# A nanobody against Rhodopirellula thioredoxin

The surface this nanobody covers on Rhodopirellula thioredoxin spans a helix, the neighboring β-strands and the acidic N-terminal segment, and mixes hydrophobic and charged side chains. Nothing was tested at the bench: the structures and all effects on binding were model predictions.

Target sequence: MEEDKPLMVVVGAPWCPACETLKKTTIANMQNSGELDGVSVALVDRDAEPELAKTLMENEKMIPQIILYSKTEDGRWSRRKLTGYQPVQPVRSLIKRVTATLGRG

Starting nanobody: QVQLQESGGGLVQAGGSLRLSCKASGISFSLALMTWYRQAPGKERELVALILTNGATNTVDSVKGRFTISRDNVQNTVYLEMNNLKPEDTAVYYCNAYLFLSQRSYWGQGTQVTVSS

Here is the predicted structure of the unmutated complex.
Amino acid sequence: MEEDKPLMVVVGAPWCPACETLKKTTIANMQNSGELDGVSVALVDRDAEPELAKTLMENEKMIPQIILYSKTEDGRWSRRKLTGYQPVQPVRSLIKRVTATLGRG
Amino acid sequence: QVQLQESGGGLVQAGGSLRLSCKASGISFSLALMTWYRQAPGKERELVALILTNGATNTVDSVKGRFTISRDNVQNTVYLEMNNLKPEDTAVYYCNAYLFLSQRSYWGQGTQVTVSS
């Protein structure tokens, strides 16, 4: 597991239908297709880890959240977020913006 | 099996510095979110800083600019550099490892930090 590889954090809860759908359709489909091979994925249960989730979510309270951390050319971490259920295309676009930047390097 | 061992706590005067360490064993450290929490007497445990598996960090506002979290995936160790310490920072500091694959959290036993005025 590589220190500079993008990290996708998915914050949700098991009682949250949109969170479960995101995991079981969008994320699972992208994992099966290989689209997430260049991205580490971390799942965080908001109720089991309330302080961790609060810190990761910052000012946004809605779940699910998809938070993508990636390293920019100057060595800083970039953070990009999608809120709510997302089908594959918005998540794919988010990843492409990050991996295209790394591919230019 | 899983062990997190904090060290580096102690007594320090206000304005001083300390470096906490937390050595992990029995886990895939590179796949863990590492977090420092603290609990002051009579208060609830609170998150202080976290460092993601890829090295990205977040610190709470009350210690931002004074505390820095870092990790060494070769030594399986997470650090908390604490500068310009204040009496309000007095607490037991706990290391936490959150493992994404199992979605389980593991805790160390804590190290006391006491900041005298």
């Amino acid at each position: 597991m590589e220190e500079d590889k993008p990290l996708m954090v998915v914050v949700g809860a098991p009682w949250c239908p949109a969170c479960e759908t995101l995991k079981k359709t969008t994320i699972a489909n992208m994992q099966n297709s290989g689209e997430l091979d260049g991205v580490s994925v971390a799942l965080v249960d908001r109720d089991a880890e309330p302080e961790l989730a609060k810190t990761l979510m910052e000012n946004e309270k809605m779940i699910p959240q998809i938070i993508l951390y990636s390293k920019t050319e100057d060595g800083r971490w970039s953070r990009r977020k999608l809120t709510g259920y997302q089908p594959v295309q918005p998540v794919r676009s988010l990843i492409k913006r990050v991996t295209a930047t790394l591919g230019r390097g | 099996q899983v062990q997190l061992q904090e060290s580096g706590g102690g007594l320090v005067q206000a304005g001083g510095s300390l470096r906490l360490s937390c050595k992990a064993s029995g886990i895939s450290f590179s796949l863990a979110l590492m977090t420092w929490y603290r609990q002051a007497p009579g208060k609830e445990r609170e998150l202080v800083a976290l460092i993601l598996t890829n090295g990205a960090t977040n610190t709470v506002d009350s210690v931002k600019g004074r505390f820095t979290i870092s990790r060494d995936n070769v030594q399986n160790t997470v650090y908390l550099e604490m500068n310009n310490l204040k009496p309000e920072d007095t607490a037991v500091y706990y290391c936490n490892a959150y493992l994404f694959l199992s979605q389980r959290s593991y805790w160390g036993q804590g190290t006391q930090v006491t900041v005298s005025s």

Residues are numbered sequentially along each chain, without an antibody numbering scheme. Each variant was one change to the best design so far and was compared with that design.

## Y98R

Y98R, in CDR3, was predicted to bind much worse. The binder's Tyr98 had hydrogen-bonded to the backbone of target Leu43 and rested against Val44, Glu49 and Leu52. With arginine, the complex could not be modelled reliably. A charge may have been poorly suited to this partly hydrophobic spot.

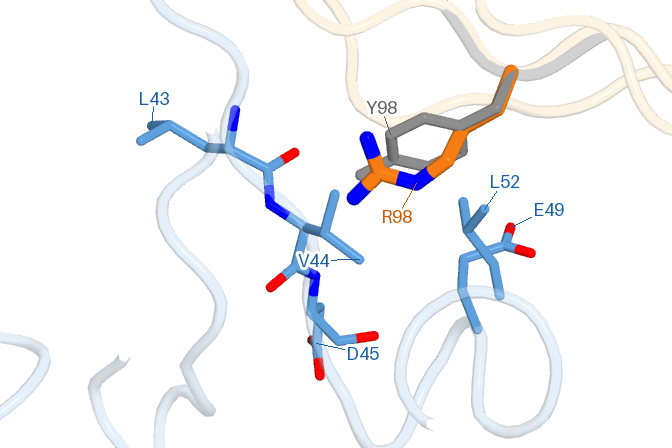
Y98R laid onto the earlier design's pose near target Leu43, Val44, Glu49 and Leu52, with the old side chain gray, the new one orange and target residues blue. These views use one predicted model apiece and draw its polar contacts as dashes; the discussion ignores those that don't recur across predictions.

## L50T

L50T, in CDR2, was predicted to diminish binding. The binder's leucine had lain against Thr55 and Leu56 on the target helix, whereas threonine met target Leu52 instead. The shorter, more polar side chain probably covered the helix less well.

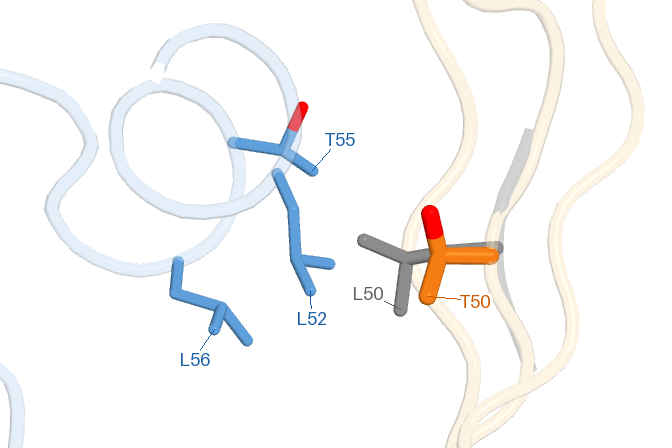
L50T with target Leu52, Thr55 and Leu56.

## N58E

Predicted binding was much stronger with N58E, in CDR2. Asparagine had simply touched target Thr55. Glutamate formed a salt bridge with target Arg79 and a hydrogen bond to Tyr69, which apparently outweighed the like charge of the target's own Glu58 nearby.

Elsewhere, binder Leu31 reached target Glu2 and binder Asn54 bonded to the backbone of target Tyr69, while binder Leu50 left target Leu56. The change was carried forward.

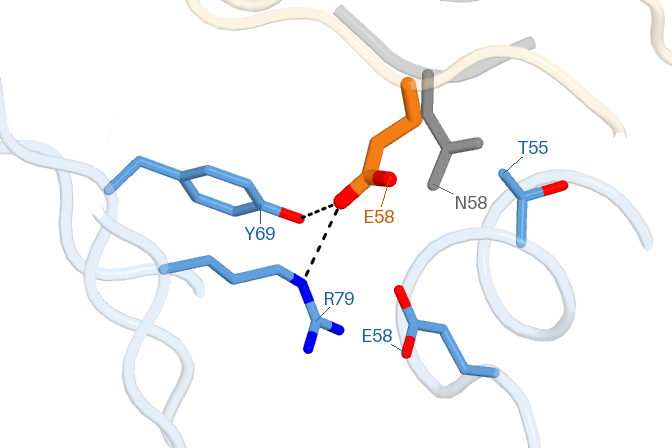
N58E with target Thr55, Glu58, Tyr69 and Arg79.

## A32I

The calculation strongly disfavored A32I, in CDR1. Neither alanine nor isoleucine made lasting contact with the target, but binder Leu31 lost target Glu2 and binder Asn54 lost its bond to target Tyr69. The effect was presumably indirect, perhaps through extra bulk displacing the loops.

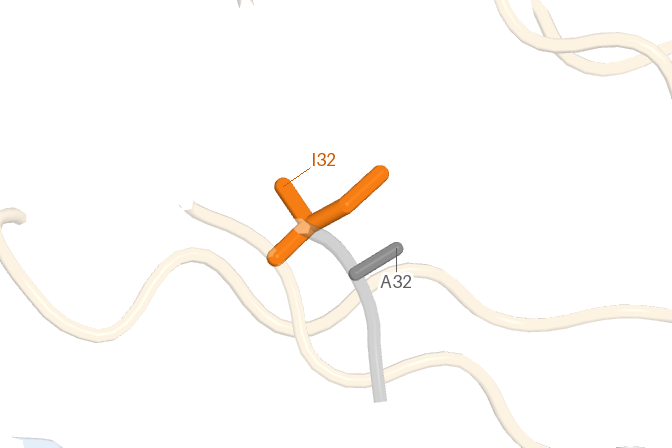
A32I, with no target residue close enough to be drawn.

## T53I

T53I, in CDR2, had a large negative predicted effect. Threonine had only grazed target Glu2, Glu3 and Leu7. Isoleucine pressed against Glu2 and Leu7, but the neighboring binder Asn54 lost its bond to the backbone of target Tyr69. The larger side chain may have gained contact at the expense of the loop's fit.

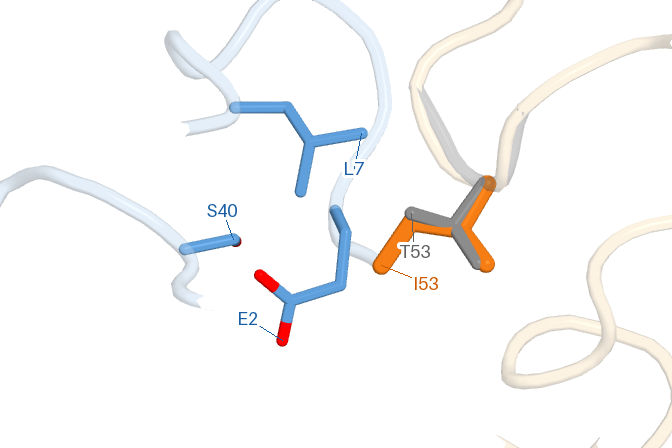
T53I with target Glu2, Leu7 and Ser40.

## L50N

With L50N, predicted binding was much weaker. The binder's Leu50 had still been touching target Thr55, and the asparagine variant gave no dependable model of the complex. Together with the threonine result, this suggested that the position suited a hydrophobic side chain better than a polar one.

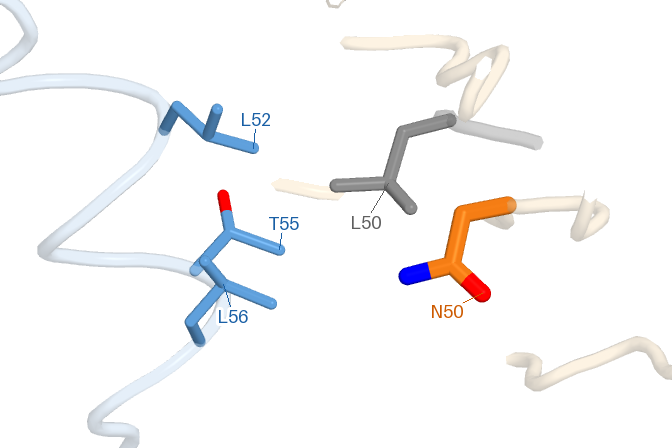
L50N with target Leu52, Thr55 and Leu56.

## N54V

N54V, in CDR2, was predicted to diminish binding sharply. The binder's Asn54 had made a backbone-to-backbone hydrogen bond with target Asp4, bonded to the backbones of Lys5 and Tyr69, and leaned on Leu7 and Trp77. Valine kept only the Leu7 and Trp77 contacts, and binder Leu31 lost target Glu2. Valine has no side-chain donor and prefers different backbone angles, either of which could explain the missing bonds.

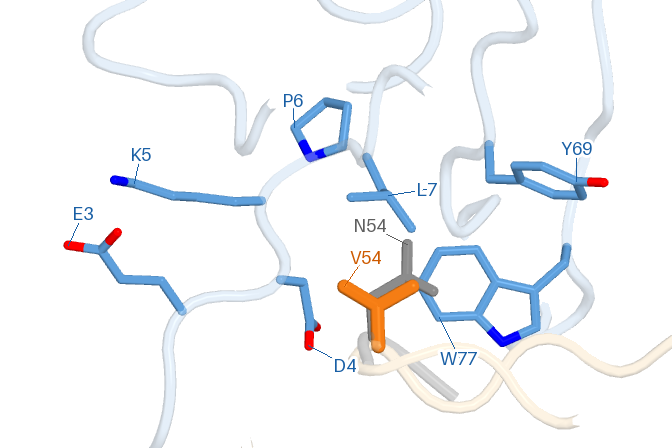
N54V with target Asp4, Lys5, Leu7, Tyr69 and Trp77.

## E58R

The charge reversal E58R was predicted to bind worse. Arginine formed a salt bridge with target Glu58 but gave up the links to target Arg79 and Tyr69. Binder Leu50 regained target Leu56, while binder Leu31 lost target Glu2. Of the two opposite charges within reach on the target, Arg79 appeared to be the better partner.

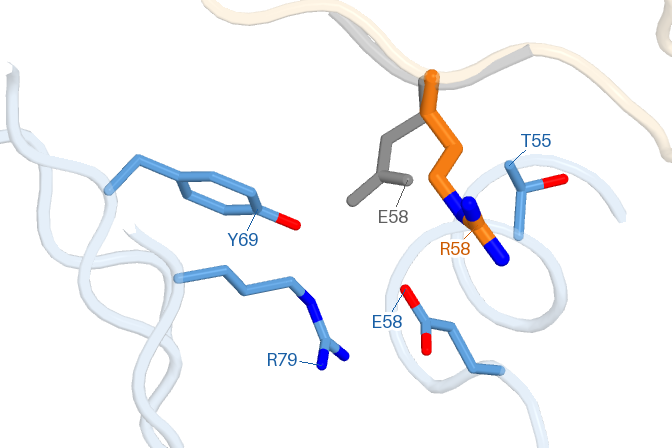
E58R with target Thr55, Glu58, Tyr69 and Arg79.

## Y98L

The calculation favored Y98L. Leucine kept the contact with target Glu49 but gave up tyrosine's contact with target Leu52 and its hydrogen bond to the Leu43 backbone. Binder Gln103 now bonded to that backbone instead, so the smaller, neutral side chain may have let CDR3 settle differently. This variant became the best design so far.

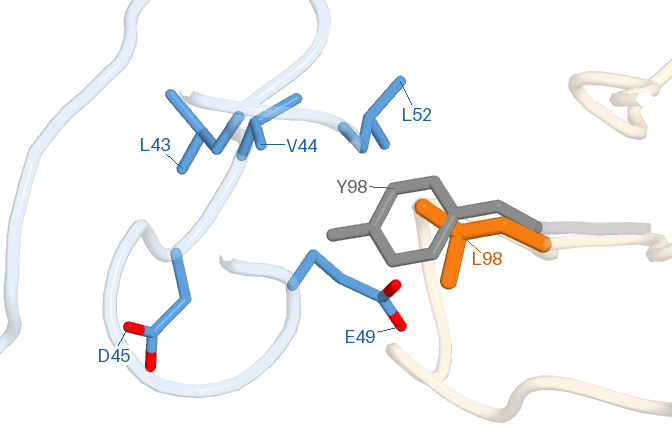
Y98L with target Leu43, Val44, Glu49 and Leu52.

## T53F

T53F was predicted to bind far worse. Threonine had merely brushed target Glu2, Glu3 and Leu7, and with phenylalanine the binder's placement became uncertain. As with isoleucine, a larger hydrophobic group seemed hard to accommodate here.

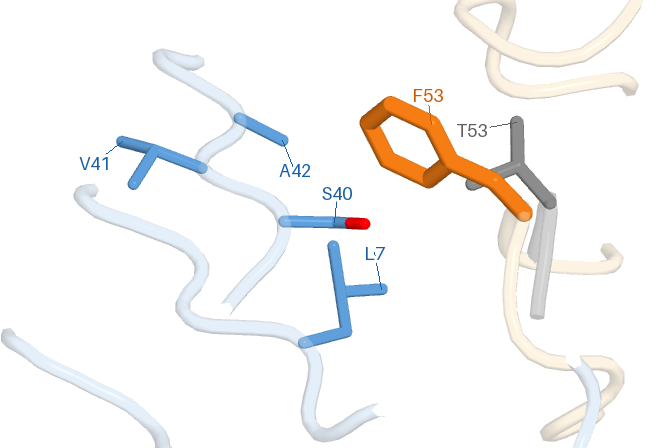
T53F with target Leu7, Ser40, Val41 and Ala42.

## L52F

L52F, in CDR2, was predicted to boost binding. The binder's leucine had touched target Leu7 and Tyr69. Phenylalanine kept both and also reached Val9 and Leu56, probably filling this hydrophobic patch between strands and helix more completely.

Binder Phe100 also gained contact with target Leu43, although binder Leu50 lost target Thr55 and binder Asn54 lost its bond to target Tyr69. The change was kept.

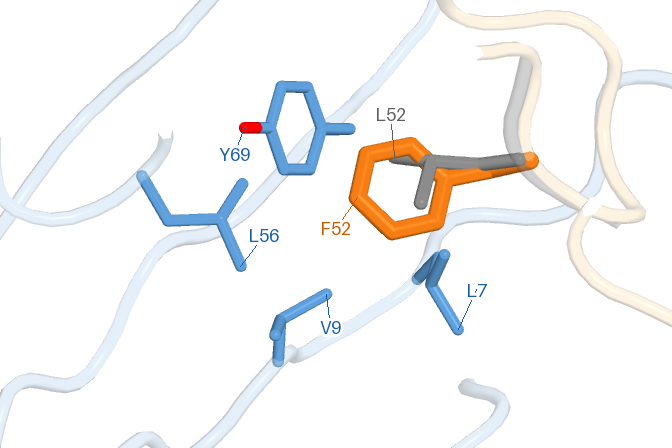
L52F with target Leu7, Val9, Leu56 and Tyr69.

## N54H

The predicted effect of N54H was strongly negative. Histidine still touched target Trp77 and hydrogen-bonded to Ser40, but it lost the Leu7 contact and the bonds to the backbones of Asp4 and Lys5. As with valine, the cost probably came from releasing the target's N-terminal segment, and a new bond elsewhere did not compensate.

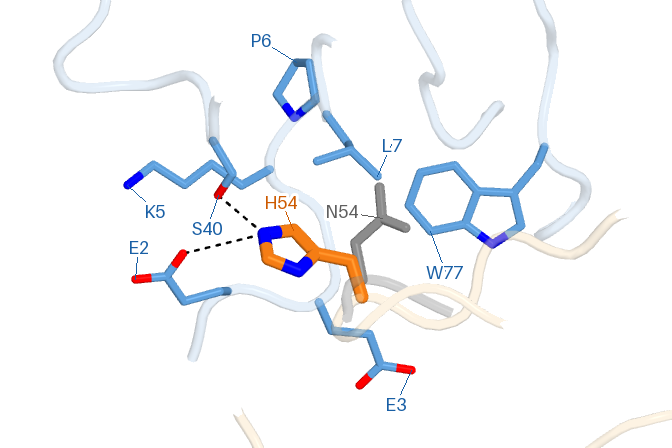
N54H with target Lys5, Leu7, Ser40 and Trp77.

## E58Q

Predicted binding was weaker with E58Q. Glutamine hydrogen-bonded to target Tyr69, Arg79 and the backbone of Thr55, but could not form the salt bridge. Binder Phe100 also lost target Leu43. Because glutamine is close to glutamate in size and shape, the comparison suggested that the negative charge itself mattered.

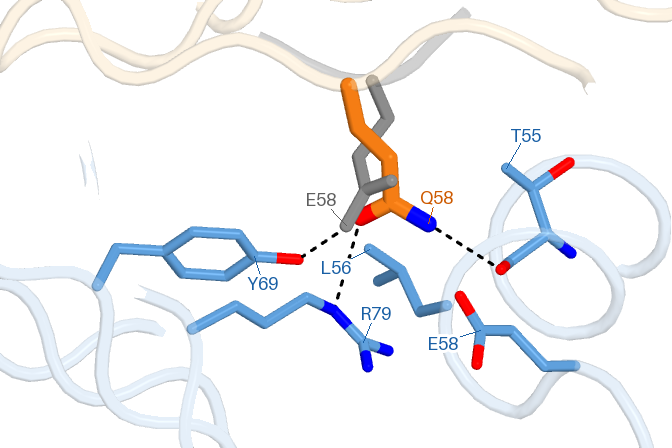
E58Q with target Thr55, Glu58, Tyr69 and Arg79.

## L98R

L98R was heavily disfavored by the calculation. Where leucine had only touched target Glu49, arginine formed a salt bridge with it and bonded to the Leu43 backbone. Binder Gln103 lost its own bond to that backbone, and binder Phe100 lost target Leu43 while gaining Leu7 and Val41.

The contacts alone did not explain so large a drop. Disturbance of CDR3 and the cost of partly burying a charge were possible causes, consistent with the earlier arginine variant.

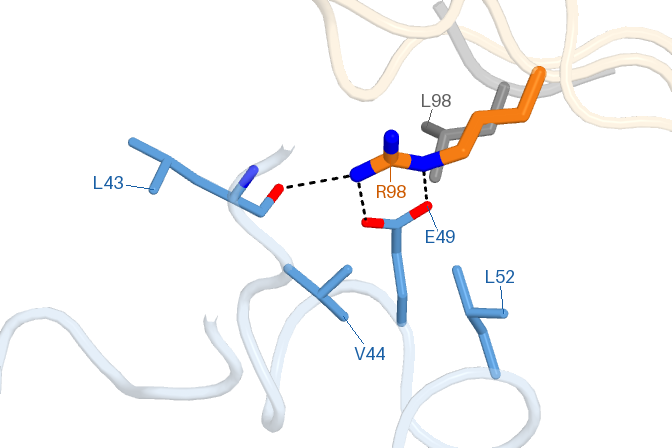
L98R with target Leu43, Val44, Glu49 and Leu52.

## L31K

L31K, in CDR1, left predicted binding about the same. Leucine had rested against target Glu2, whereas lysine hardly reached it and formed no salt bridge. The opposite charge offered no evident benefit, perhaps because the end of the target chain was exposed and mobile.

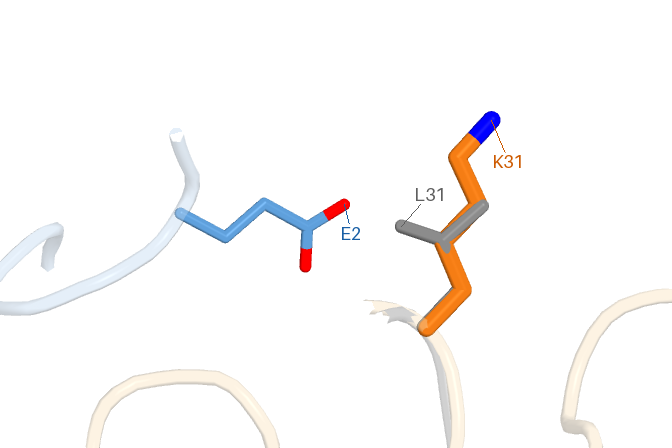
L31K with target Glu2.

## L31M

The predicted effect of L31M was neutral. Methionine touched target Glu2 much as leucine had. With lysine also tolerated, this contact appeared to contribute little, and leucine was retained.

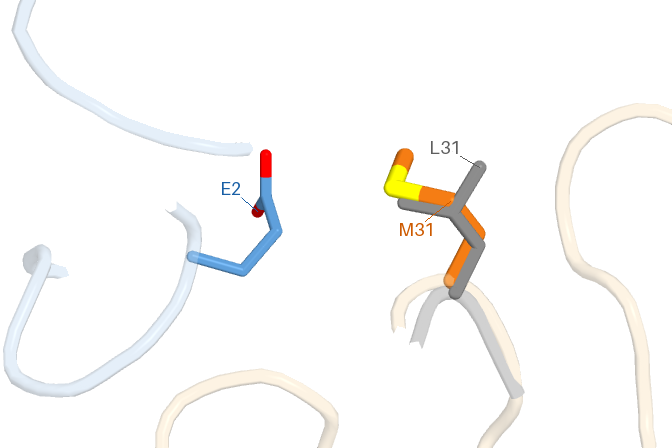
L31M with target Glu2.

## F52E

F52E was predicted to diminish binding greatly. The binder's phenylalanine had sat among target Leu7, Val9, Leu56 and Tyr69, and with glutamate no trustworthy binding arrangement emerged. The change probably both removed hydrophobic contact and put a charge where little could stabilize it.

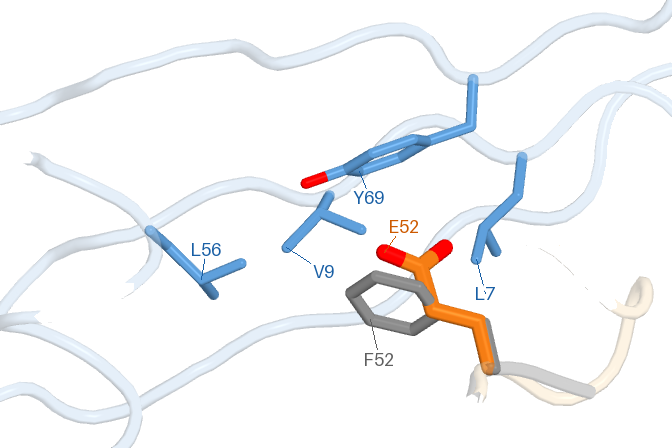
F52E laid onto the earlier design's pose, with target Leu7, Val9, Leu56 and Tyr69.

## E58L

The E58L variant was predicted to bind much worse. Leucine touched only target Thr55, giving up the salt bridge to Arg79 and the hydrogen bond to Tyr69. Binder Asn73 gained a bond to target Glu3, while binder Phe100 lost target Leu43. Unlike glutamine, leucine could keep none of the polar interactions, which may explain its larger penalty.

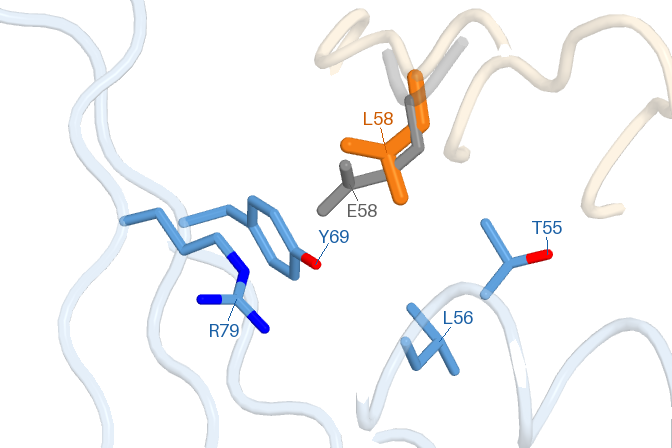
E58L with target Thr55, Leu56, Tyr69 and Arg79.

## The resulting design

The best design overall combined N58E, Y98L and L52F. It was predicted to bind much better than the starting nanobody, and its interface was modelled with confidence.

Final sequence: QVQLQESGGGLVQAGGSLRLSCKASGISFSLALMTWYRQAPGKERELVALIFTNGATETVDSVKGRFTISRDNVQNTVYLEMNNLKPEDTAVYYCNALLFLSQRSYWGQGTQVTVSS

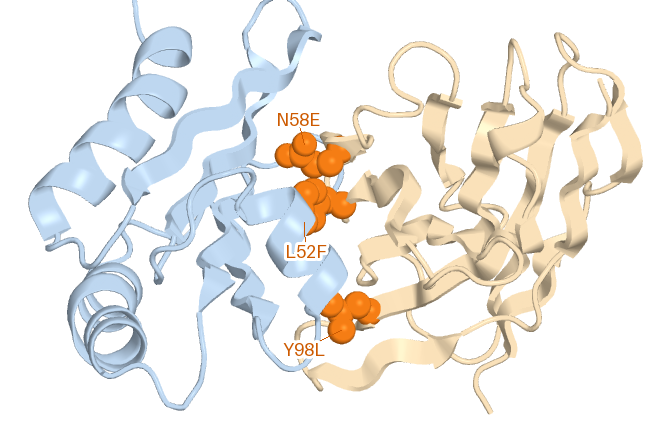
The whole final complex, with the target pale blue, the binder pale orange and the side chains that differ from the start as orange spheres.

## What this target wants from a binder

The predictions favored an interface carried largely by CDR2. Binder position 52 did best with an aromatic ring against target Leu7, Val9, Leu56 and Tyr69. Position 58 did best with glutamate, paired with target Arg79 and Tyr69. Position 54 favored asparagine, which bonded to the backbone of target Asp4 and Lys5.

In CDR3, the calculation preferred leucine at position 98, with binder Gln103 bonding to the backbone of target Leu43 and binder Phe100 covering target Ala42, Leu43 and Val44. Binder Leu33, Tyr37 and Leu47 lay along the target helix but were never varied. Position 31 tolerated both replacements tried.

The predictions argued against a negative charge at binder position 52, arginine at 98, losing the negative charge at 58, and valine or histidine at 54. They also disfavored bulkier hydrophobic residues at 32 and 53, and small polar ones at 50, although Leu50 had no steady target contact in the final model. A new salt bridge or hydrogen bond did not by itself improve predicted binding, and was best judged alongside the contacts it displaced.